Client: The target is the probable V-type proton ATPase subunit F from Caenorhabditis elegans.

Target sequence: MASAAKGKILAVIGDEDTVVGFLLGGVGELNKARKPNYLIVDKQTTVQEIEEAFNGFCARDDIAIILINQHIAEMIRYAVDNHTQSIPAVLEIPSKEAPYDPSKDSILNRARGLFNPEDFR

Starting antibody Fv: VH: QVQLQESGPGLVKPSQTLSLTCSFSGFEFTVRGYAVGWIRQPSGKGLEWLAYIQYKRYPDYNPSLKSRLTISKDTSKNQVSLKITSVTAADTAVYFCAREFFNGIQYWGQGTLVTVSS VL: DIQMTQSTSSLSASVGDRVTITCRASQRIYNALAWYQQKPGKAVKLLIYYASNLFSGVPSRFSGSGSGTDYTLTISSLQQEDFATYFCQQSDNLPLTFGQGTKLEIK

The two are predicted to dock like this:
Amino acid sequence: MASAAKGKILAVIGDEDTVVGFLLGGVGELNKARKPNYLIVDKQTTVQEIEEAFNGFCARDDIAIILINQHIAEMIRYAVDNHTQSIPAVLEIPSKEAPYDPSKDSILNRARGLFNPEDFR
Amino acid sequence: QVQLQESGPGLVKPSQTLSLTCSFSGFEFTVRGYAVGWIRQPSGKGLEWLAYIQYKRYPDYNPSLKSRLTISKDTSKNQVSLKITSVTAADTAVYFCAREFFNGIQYWGQGTLVTVSS
Amino acid sequence: DIQMTQSTSSLSASVGDRVTITCRASQRIYNALAWYQQKPGKAVKLLIYYASNLFSGVPSRFSGSGSGTDYTLTISSLQQEDFATYFCQQSDNLPLTFGQGTKLEIK
């Protein structure tokens, strides 16, 4: 498992402040060889599109962790709950508008065993 | 219902500039993550990606054609346009407009045939 | 550029058959692989994105699998309307590149 996580990256699904805050400097410019590892969700973004991005990140084999605002994870709760594989780990995080509620995070314990907090600081 | 419709000249003479317009509806181009662009298919041949443009990002071009391609957008008209300079017979193809989201080209136009002939 | 190879250009099968179409990338593409259906006179349809995710509205008889450089599209029970040409496409690196297509003929 440790060797499988080597060379993997983060993905972020969230509002603009969240995405910019987590990926600044680390995801700041996409080279032409790589697809974005983030989705900025705004009022025009549909639930289907959030689910498509989540499913896409889950299917990529270069992503170790998906960071997602909890209120956005609630919009696709079925998809998040159905993701039972340990990699990528799904970490639900707060936003300015919706503080994090640990009681709603169904996969937090699975994620703990696979991520090192230093990897996305 | 997402719709994309190509508009083009049908026939273009060698060395001229080919101009194509895609008019689309059923989605807001300003949504983060959408890319609208062009793919072509010469008769009996495979598909070749040409260019994409996103709302708040610089365009992406196929490097093999980049010196001849310009993609632009008019968000107020829901249009994306492509210009190909100095065309030759090799540019004869069906040209498709398409919308991509998250590594899937989800919606395609019907295509418009452009023939380069003197 | 990443070359996408579909080794079979044409394939014949009967309604009800299980059909498998393969696609190979010239380098690892990290599951950034889509499958499309093209019929004459019709808009191209997305079937599968990111190797294994079924696009909305696509019949469940379609499925995708694979990893690394080798990917497959499977039609579990072929229907009359599945006569078409099928293309794979990678989106890991620009330029986006397509396989040359596999024409599926129904007897």
């Amino acid at each position: 498992m440790a060797s499988a996580a080597k060379g993997k990256i983060l993905a972020v699904i969230g509002d603009e402040d969240t995405v910019v805050g987590f990926l600044l400097g680390g995801v700041g410019e996409l080279n032409k060889a790589r697809k974005p590892n983030y989705l900025i969700v705004d009022k025009q973004t549909t639930v289907q599109e959030i689910e498509e991005a989540f499913n896409g990140f889950c299917a990529r084999d270069d992503i170790a962790i998906i960071l997602i605002n909890q209120h956005i994870a609630e919009m696709i709760r079925y998809a998040v709950d159905n993701h039972t594989q340990s990699i990528p780990a799904v970490l639900e995080i707060p936003s300015k508008e919706a503080p994090y509620d640990p009681s709603k995070d169904s996969i937090l314990n699975r994620a703990r065993g696979l991520f090192n907090p230093e990897d996305f600081r | 219902q997402v719709q994309l419709q190509e508009s083009g000249p049908g026939l273009v003479k060698p060395s001229q500039t080919l101009s194509l317009t895609c008019s689309f509806s059923g989605f807001e181009f300003t949504v983060r993550g959408y890319a609208v662009g062009w793919i072509r298919q010469p008769s009996g041949k495979g598909l070749e990606w040409l260019a994409y443009i996103q709302y708040k990002r610089y365009p992406d071009y196929n490097p093999s054609l980049k010196s001849r391609l310009t993609i632009s957008k008019d968000t107020s008209k829901n249009q994306v346009s492509l210009k190909i300079t100095s065309v030759t017979a090799a540019d004869t193809a069906v040209y498709f407009c398409a919308r991509e989201f998250f590594n899937g080209i989800q919606y395609w136009g019907q295509g418009t045939l452009v023939t380069v002939s003197s | 550029d990443i070359q996408m190879t579909q080794s079979t250009s044409s394939l014949s099968a009967s309604v009800g058959d299980r059909v498998t179409i393969t696609c190979r990338a010239s380098q690892r593409i990290y599951n950034a692989l889509a499958w499309y259906q093209q019929k004459p006179g019709k808009a191209v349809k997305l079937l599968i994105y990111y190797a294994s995710n079924l696009f909305s509205g696509v019949p469940s008889r379609f499925s995708g699998s694979g990893s690394g450089t080798d990917y497959t599209l499977t039609i579990s029970s072929l229907q009359q309307e599945d006569f078409a040409t099928y293309f794979c496409q990678q989106s890991d690196n620009l330029p986006l590149t397509f396989g040359q297509g596999t024409k599926l003929e129904i007897k």

Consultant: All structures and binding outcomes here are computed predictions, not assay measurements.

Client: Numbering each chain sequentially, with H: and L: marking the antibody's, the first mutant takes L:arginine 28 to asparagine, L:tyrosine 50 to asparagine and L:serine 56 to tyrosine. Is binding increased, decreased or unchanged?

Consultant: L:Tyr50 rests against target Gly56, Ala59 and Arg60, L:Ser56 grazes Gln48, and L:Arg28 has no stable partner. Predicted binding is greatly decreased, so the start remains the incumbent. Losing the tyrosine's packing may contribute, but the mutant cannot be placed reliably enough to tell.

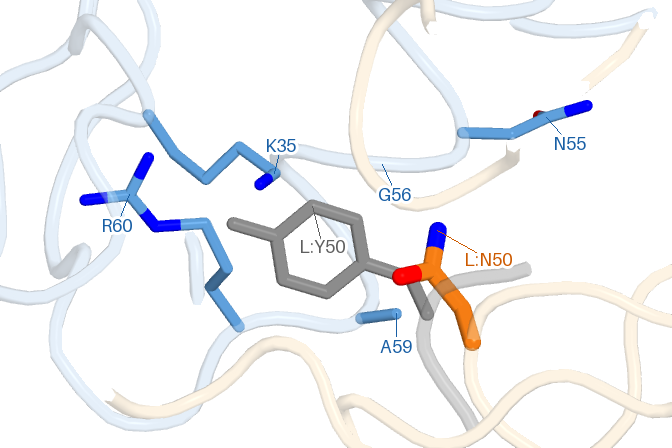
L:tyrosine 50 to asparagine near target Gly56, Ala59 and Arg60, with the old side chain gray, the new orange and target residues blue. Here and below, any dashes link polar atoms that lie close in one sampled model; some don't hold up in repeat predictions, and the text doesn't count them.

Client: Does taking H:glutamine 106 to arginine, L:serine 91 to tryptophan and L:asparagine 93 to tyrosine favour binding?

Consultant: H:Gln106 hydrogen-bonds to target Glu52, while the other two skim the target's Lys32–Lys35 loop. The prediction moves neither way. H:Arg106 forms a salt bridge with Glu52, L:Trp91 meets Lys35, and L:Tyr93 covers Ala33 and Arg34, without evident benefit.

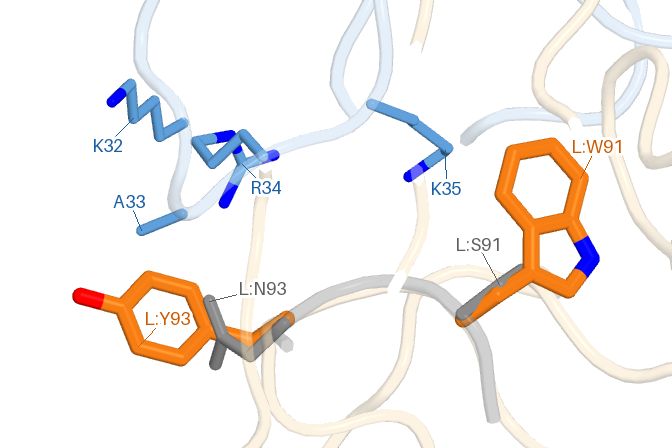
L:asparagine 93 to tyrosine and L:serine 91 to tryptophan beside target Lys32 through Lys35.

Client: Is affinity enhanced by H:arginine 32 to serine, H:asparagine 103 to leucine and L:tyrosine 30 to serine?

Consultant: H:Arg32 pairs with target Glu16 and leans on Ile40, H:Asn103 contacts Lys35, and L:Tyr30 lies against Asp61. Predicted affinity is greatly enhanced, and this mutant becomes the incumbent. H:Ser32 hydrogen-bonds to the Ile40 backbone, H:Leu103 spans Lys35 and Pro36, and L:Ser30 hydrogen-bonds to Asp61. A short hydroxyl side chain may suit the target strand better than bulky arginine, though no substitution earns the credit alone.

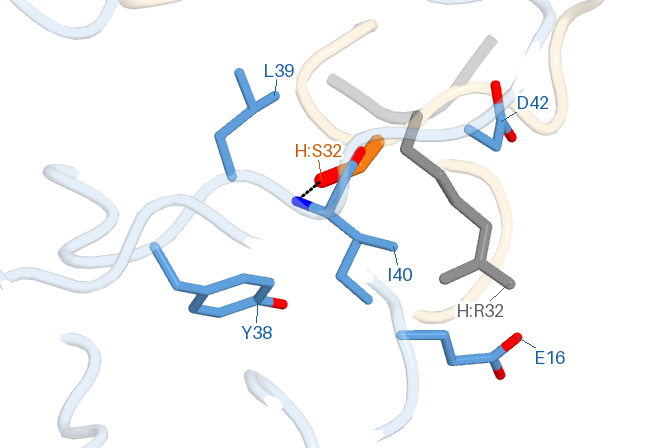
H:arginine 32 to serine near target Glu16 and Ile40.

Client: How would you classify H:arginine 57 to lysine with L:tyrosine 49 to lysine?

Consultant: H:Arg57 lacks a consistent partner, while the framework's L:Tyr49 contacts target Glu52 and hydrogen-bonds to Asn55. Predicted binding is essentially unchanged. H:Lys57 hydrogen-bonds to target Tyr38 and L:Lys49 pairs with Glu52, perhaps only replacing what is lost.

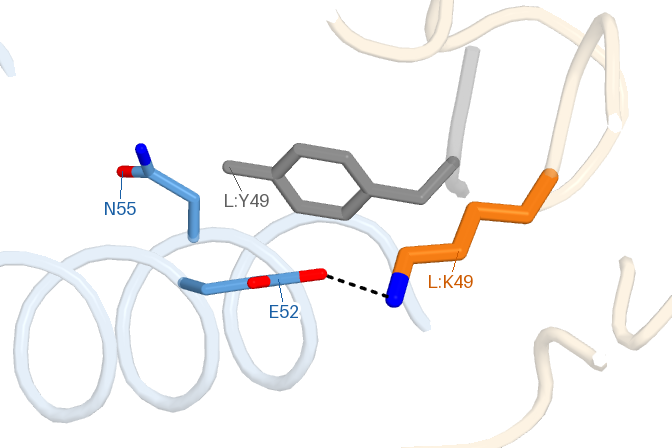
L:tyrosine 49 to lysine beside target Glu52 and Asn55.

Client: Do H:tyrosine 52 to glutamine and H:arginine 57 to leucine favour or disfavour binding?

Consultant: Of the originals, H:Tyr52 brushes target Arg34 and H:Arg57 holds nothing steadily. They do neither in the prediction. The glutamine finds no lasting partner and the leucine just reaches target Tyr38, suggesting both positions are peripheral here.

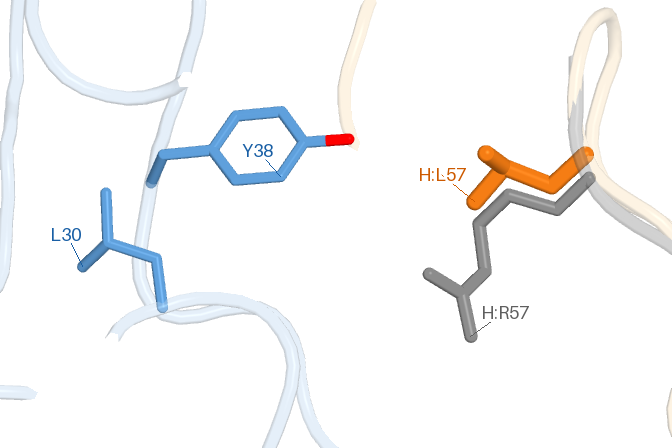
H:arginine 57 to leucine near target Leu30 and Tyr38.

Client: Does H:leucine 103 to tyrosine with L:serine 91 to tryptophan improve on the incumbent?

Consultant: H:Leu103 sits on target Lys35 and Pro36, and L:Ser91 grazes Lys35. No, expected affinity is comparable. Both new rings meet Lys35, and H:Tyr103 also reaches Gly56 and Phe57 and hydrogen-bonds to Arg60. Losses elsewhere, including the bond from L:Asn31 to target Ala59, may cancel the gain.

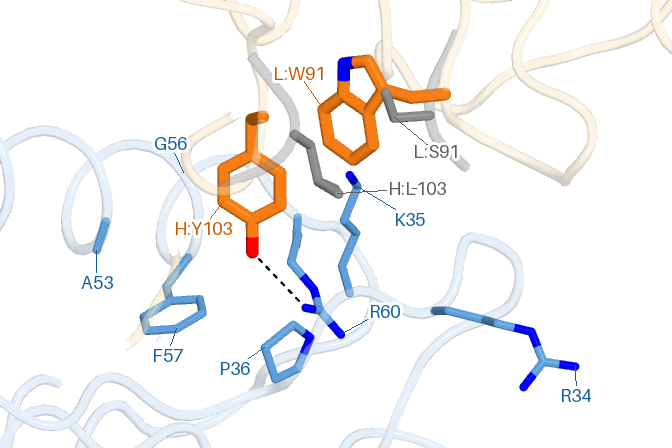
H:leucine 103 to tyrosine and L:serine 91 to tryptophan around target Lys35, Phe57 and Arg60.

Client: Classify H:tyrosine 34 to asparagine, H:glutamate 100 to aspartate and H:phenylalanine 102 to isoleucine together.

Consultant: H:Tyr34 hydrogen-bonds to target Glu49, H:Glu100 pairs with Arg34, and H:Phe102 nestles among Pro36, Leu39, Ala53 and Phe57. Computed binding is about unchanged. The pose shifts: H:Asn34 disengages, H:Asp100 pairs with target Lys35, and H:Ile102 keeps Ala53 and Phe57 while its backbone bonds to Lys35. The rearrangement may compensate for the smaller side chains.

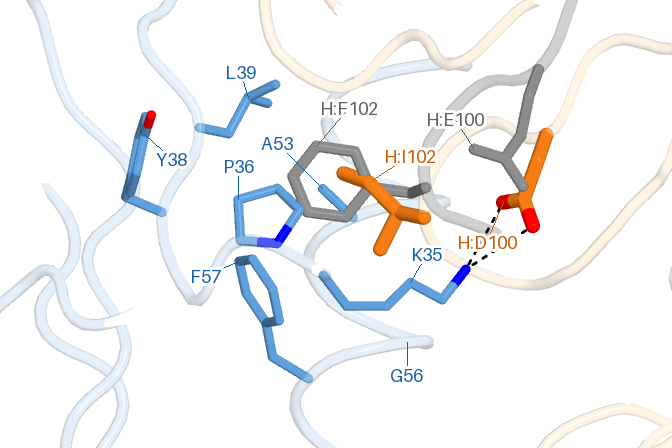
H:phenylalanine 102 to isoleucine and H:glutamate 100 to aspartate near target Lys35, Ala53 and Phe57.

Client: Is L:tyrosine 49 to lysine favourable on its own?

Consultant: The tyrosine lies against target Glu52 and Asn55, hydrogen-bonding to the latter. The substitution is predicted neither to help nor to harm. Lysine again forms a salt bridge with Glu52, apparently an even trade.

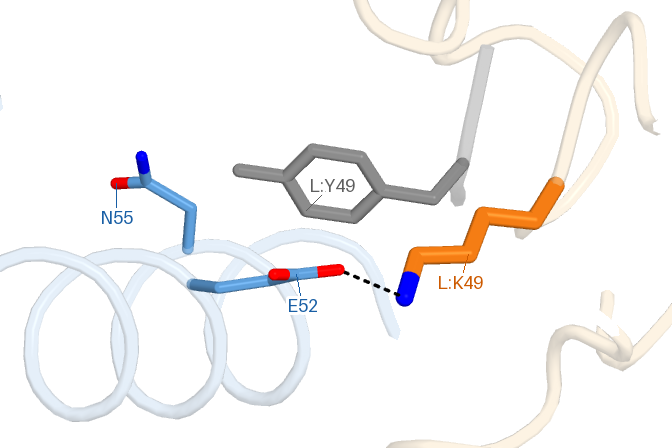
L:tyrosine 49 to lysine with target Glu52 and Asn55.

Client: Is affinity enhanced with H:valine 31 to serine and H:serine 32 to alanine?

Consultant: H:Val31 touches target Gln44, and H:Ser32 bonds to the Ile40 backbone. No, predicted affinity is sharply diminished, so the incumbent stays. Both replacements keep those neighbours, but alanine has no hydroxyl for the hydrogen bond. That is a plausible cause, though losing valine's bulk could also matter.

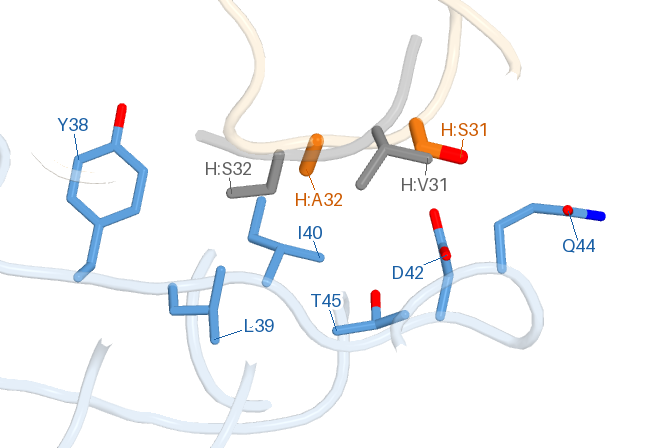
H:serine 32 to alanine and H:valine 31 to serine near target Ile40 and Gln44.

Client: Does L:asparagine 53 to tyrosine increase binding, decrease it or leave it unchanged?

Consultant: L:Asn53 only brushes target Asn55. Modelled binding is about unchanged. The ring settles against Asn55, but H:Leu103 loses target Lys35, possibly offsetting it.

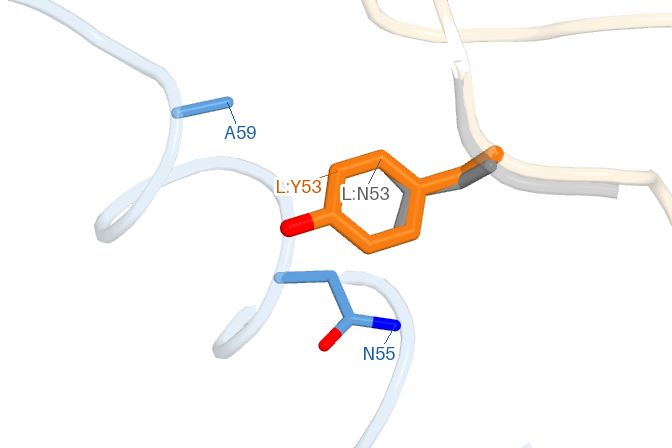
L:asparagine 53 to tyrosine beside target Asn55 and Ala59.

Client: Comment on H:tyrosine 34 to isoleucine, H:phenylalanine 101 to tyrosine and L:phenylalanine 55 to tyrosine.

Consultant: H:Tyr34 bonds to target Glu49, H:Phe101 contacts Leu39 and Glu49, and L:Phe55 rests on Glu52. The combination is predicted to disfavour binding and is dropped. H:Tyr101 lies along the target helix and bonds to the Glu49 backbone, but H:Ile34 and L:Tyr55 scarcely reach their glutamates. Loosening both contacts together may be the cost.

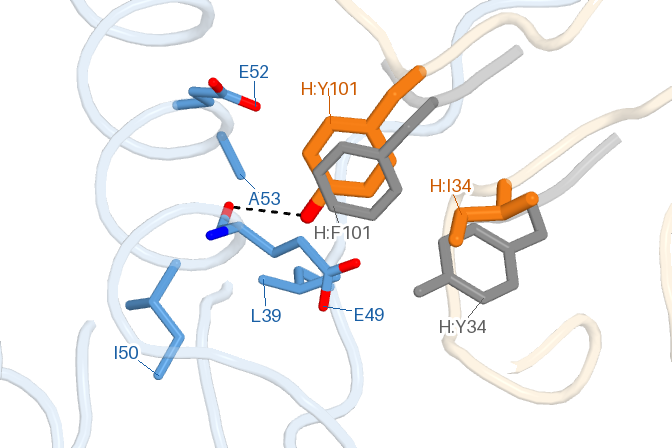
H:phenylalanine 101 to tyrosine and H:tyrosine 34 to isoleucine near target Glu49, Glu52 and Ala53.

Client: Does L:arginine 28 to tyrosine enhance affinity?

Consultant: L:Arg28 has no persistent target contact. No, computed affinity is comparable. The tyrosine touches and hydrogen-bonds to target Asp61, so contacts alone do not explain the flat result.

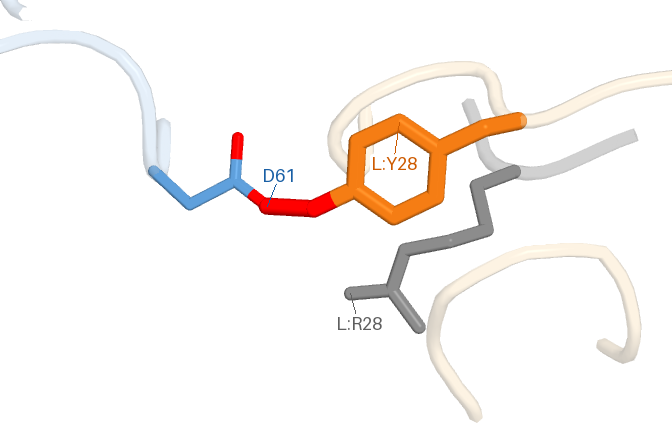
L:arginine 28 to tyrosine beside target Asp61.

Client: How do you classify H:tyrosine 34 to isoleucine alone?

Consultant: The tyrosine offers target Glu49 both packing and a hydrogen bond. Predicted binding is roughly unchanged, although isoleucine hardly reaches Glu49. The earlier decline therefore probably involves the accompanying substitutions, alone or in combination with this one.

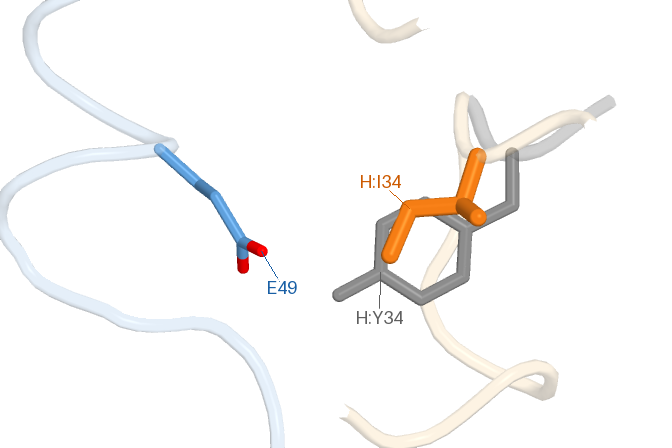
H:tyrosine 34 to isoleucine beside target Glu49.

Client: Does L:asparagine 93 to glutamate favour or disfavour binding?

Consultant: In the incumbent, L:Asn93 has no regular partner. The substitution slightly favours predicted binding and is carried forward. Glutamate makes no stable contact either, so the reason is uncertain; attraction to the target's basic Lys32–Lys35 loop is one possibility.

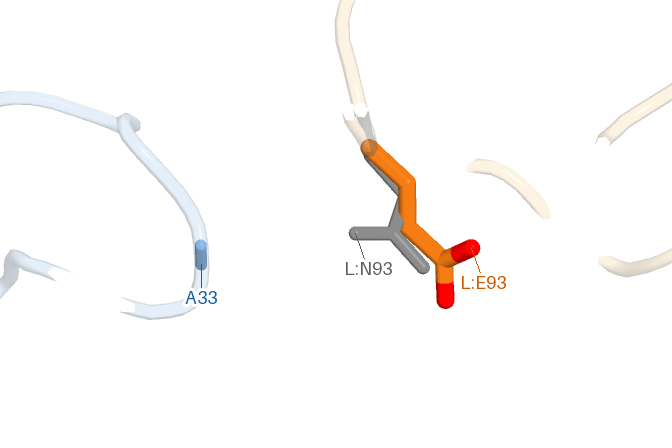
L:asparagine 93 to glutamate near target Ala33.

Client: Does L:tyrosine 50 to glutamine give higher affinity than this new incumbent?

Consultant: L:Tyr50 covers target Gly56, Ala59 and Arg60. No, expected affinity is comparable. Glutamine retains Gly56 and Arg60, suggesting the ring is dispensable. The first mutant may have suffered from asparagine's shorter reach or from its other substitutions.

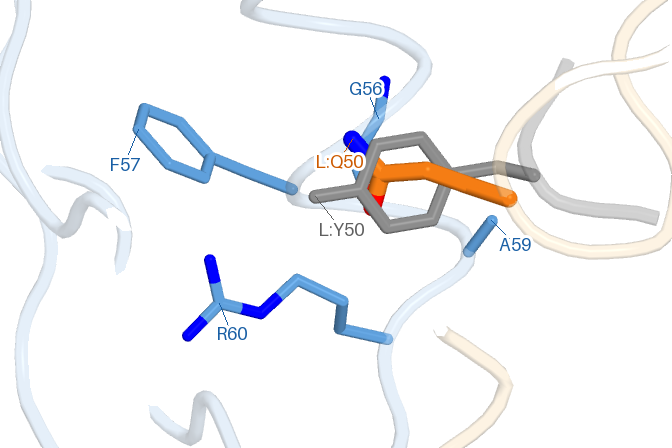
L:tyrosine 50 to glutamine near target Gly56, Ala59 and Arg60.

Client: Classify H:phenylalanine 101 to tyrosine with H:phenylalanine 102 to tyrosine.

Consultant: H:Phe101 contacts target Leu39, Glu49 and Glu52, and H:Phe102 sits among Pro36, Leu39, Ala53 and Phe57. Predicted binding is increased, and both are kept. In a shifted pose, the rings preserve most of their packing, while H:Tyr101 hydrogen-bonds to the target backbone at Glu49 and H:Tyr102 at Tyr38. Adding hydroxyls without giving up the rings probably helps, though neither substitution is isolated.

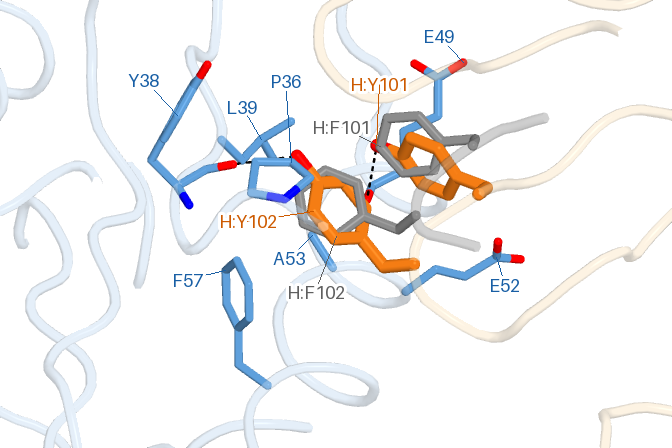
H:phenylalanine 101 to tyrosine and H:phenylalanine 102 to tyrosine among target Tyr38, Leu39, Glu49 and Phe57.

Client: Which design is best overall?

Consultant: That mutant, predicted to bind far better than the start. It carries H:Ser32, H:Tyr101, H:Tyr102, H:Leu103, L:Ser30 and L:Glu93.

Final sequence: VH: QVQLQESGPGLVKPSQTLSLTCSFSGFEFTVSGYAVGWIRQPSGKGLEWLAYIQYKRYPDYNPSLKSRLTISKDTSKNQVSLKITSVTAADTAVYFCAREYYLGIQYWGQGTLVTVSS VL: DIQMTQSTSSLSASVGDRVTITCRASQRISNALAWYQQKPGKAVKLLIYYASNLFSGVPSRFSGSGSGTDYTLTISSLQQEDFATYFCQQSDELPLTFGQGTKLEIK

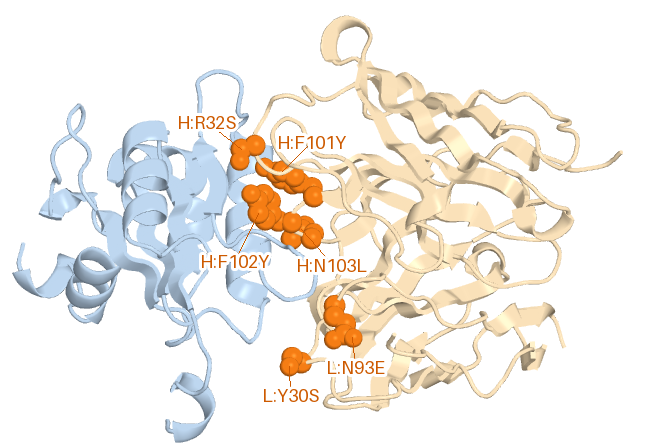
The final complex, target pale blue and binder pale orange, with side chains that differ from the start as orange spheres.

Client: What does this target want from a binder?

Consultant: The predictions favour hydroxyls that reach its backbone: small H:Ser32 at the Ile40 strand, aromatic H:Tyr101 along the helix at Glu49, and H:Tyr102 bonding to Tyr38 while covering the hydrophobic Pro36, Leu39, Ala53 and Phe57 patch. Nonpolar H:Leu103 and small, polar L:Ser30 also belong to an improved combination, though all this evidence comes from grouped substitutions. Acidic L:Glu93, which ends up against target Lys32, helps slightly by itself.

Around these, H:Val31 meets target Gln44 and Thr45, and L:Tyr50 meets Ala59 and Arg60, with glutamine tolerated in that tyrosine's place. The predictions argue against trimming H:Val31 and H:Ser32 together, and against the two triple substitutions containing L:Asn50 or L:Tyr55. Extra peripheral rings and new salt bridges to target Glu52 add contacts without improving predicted binding.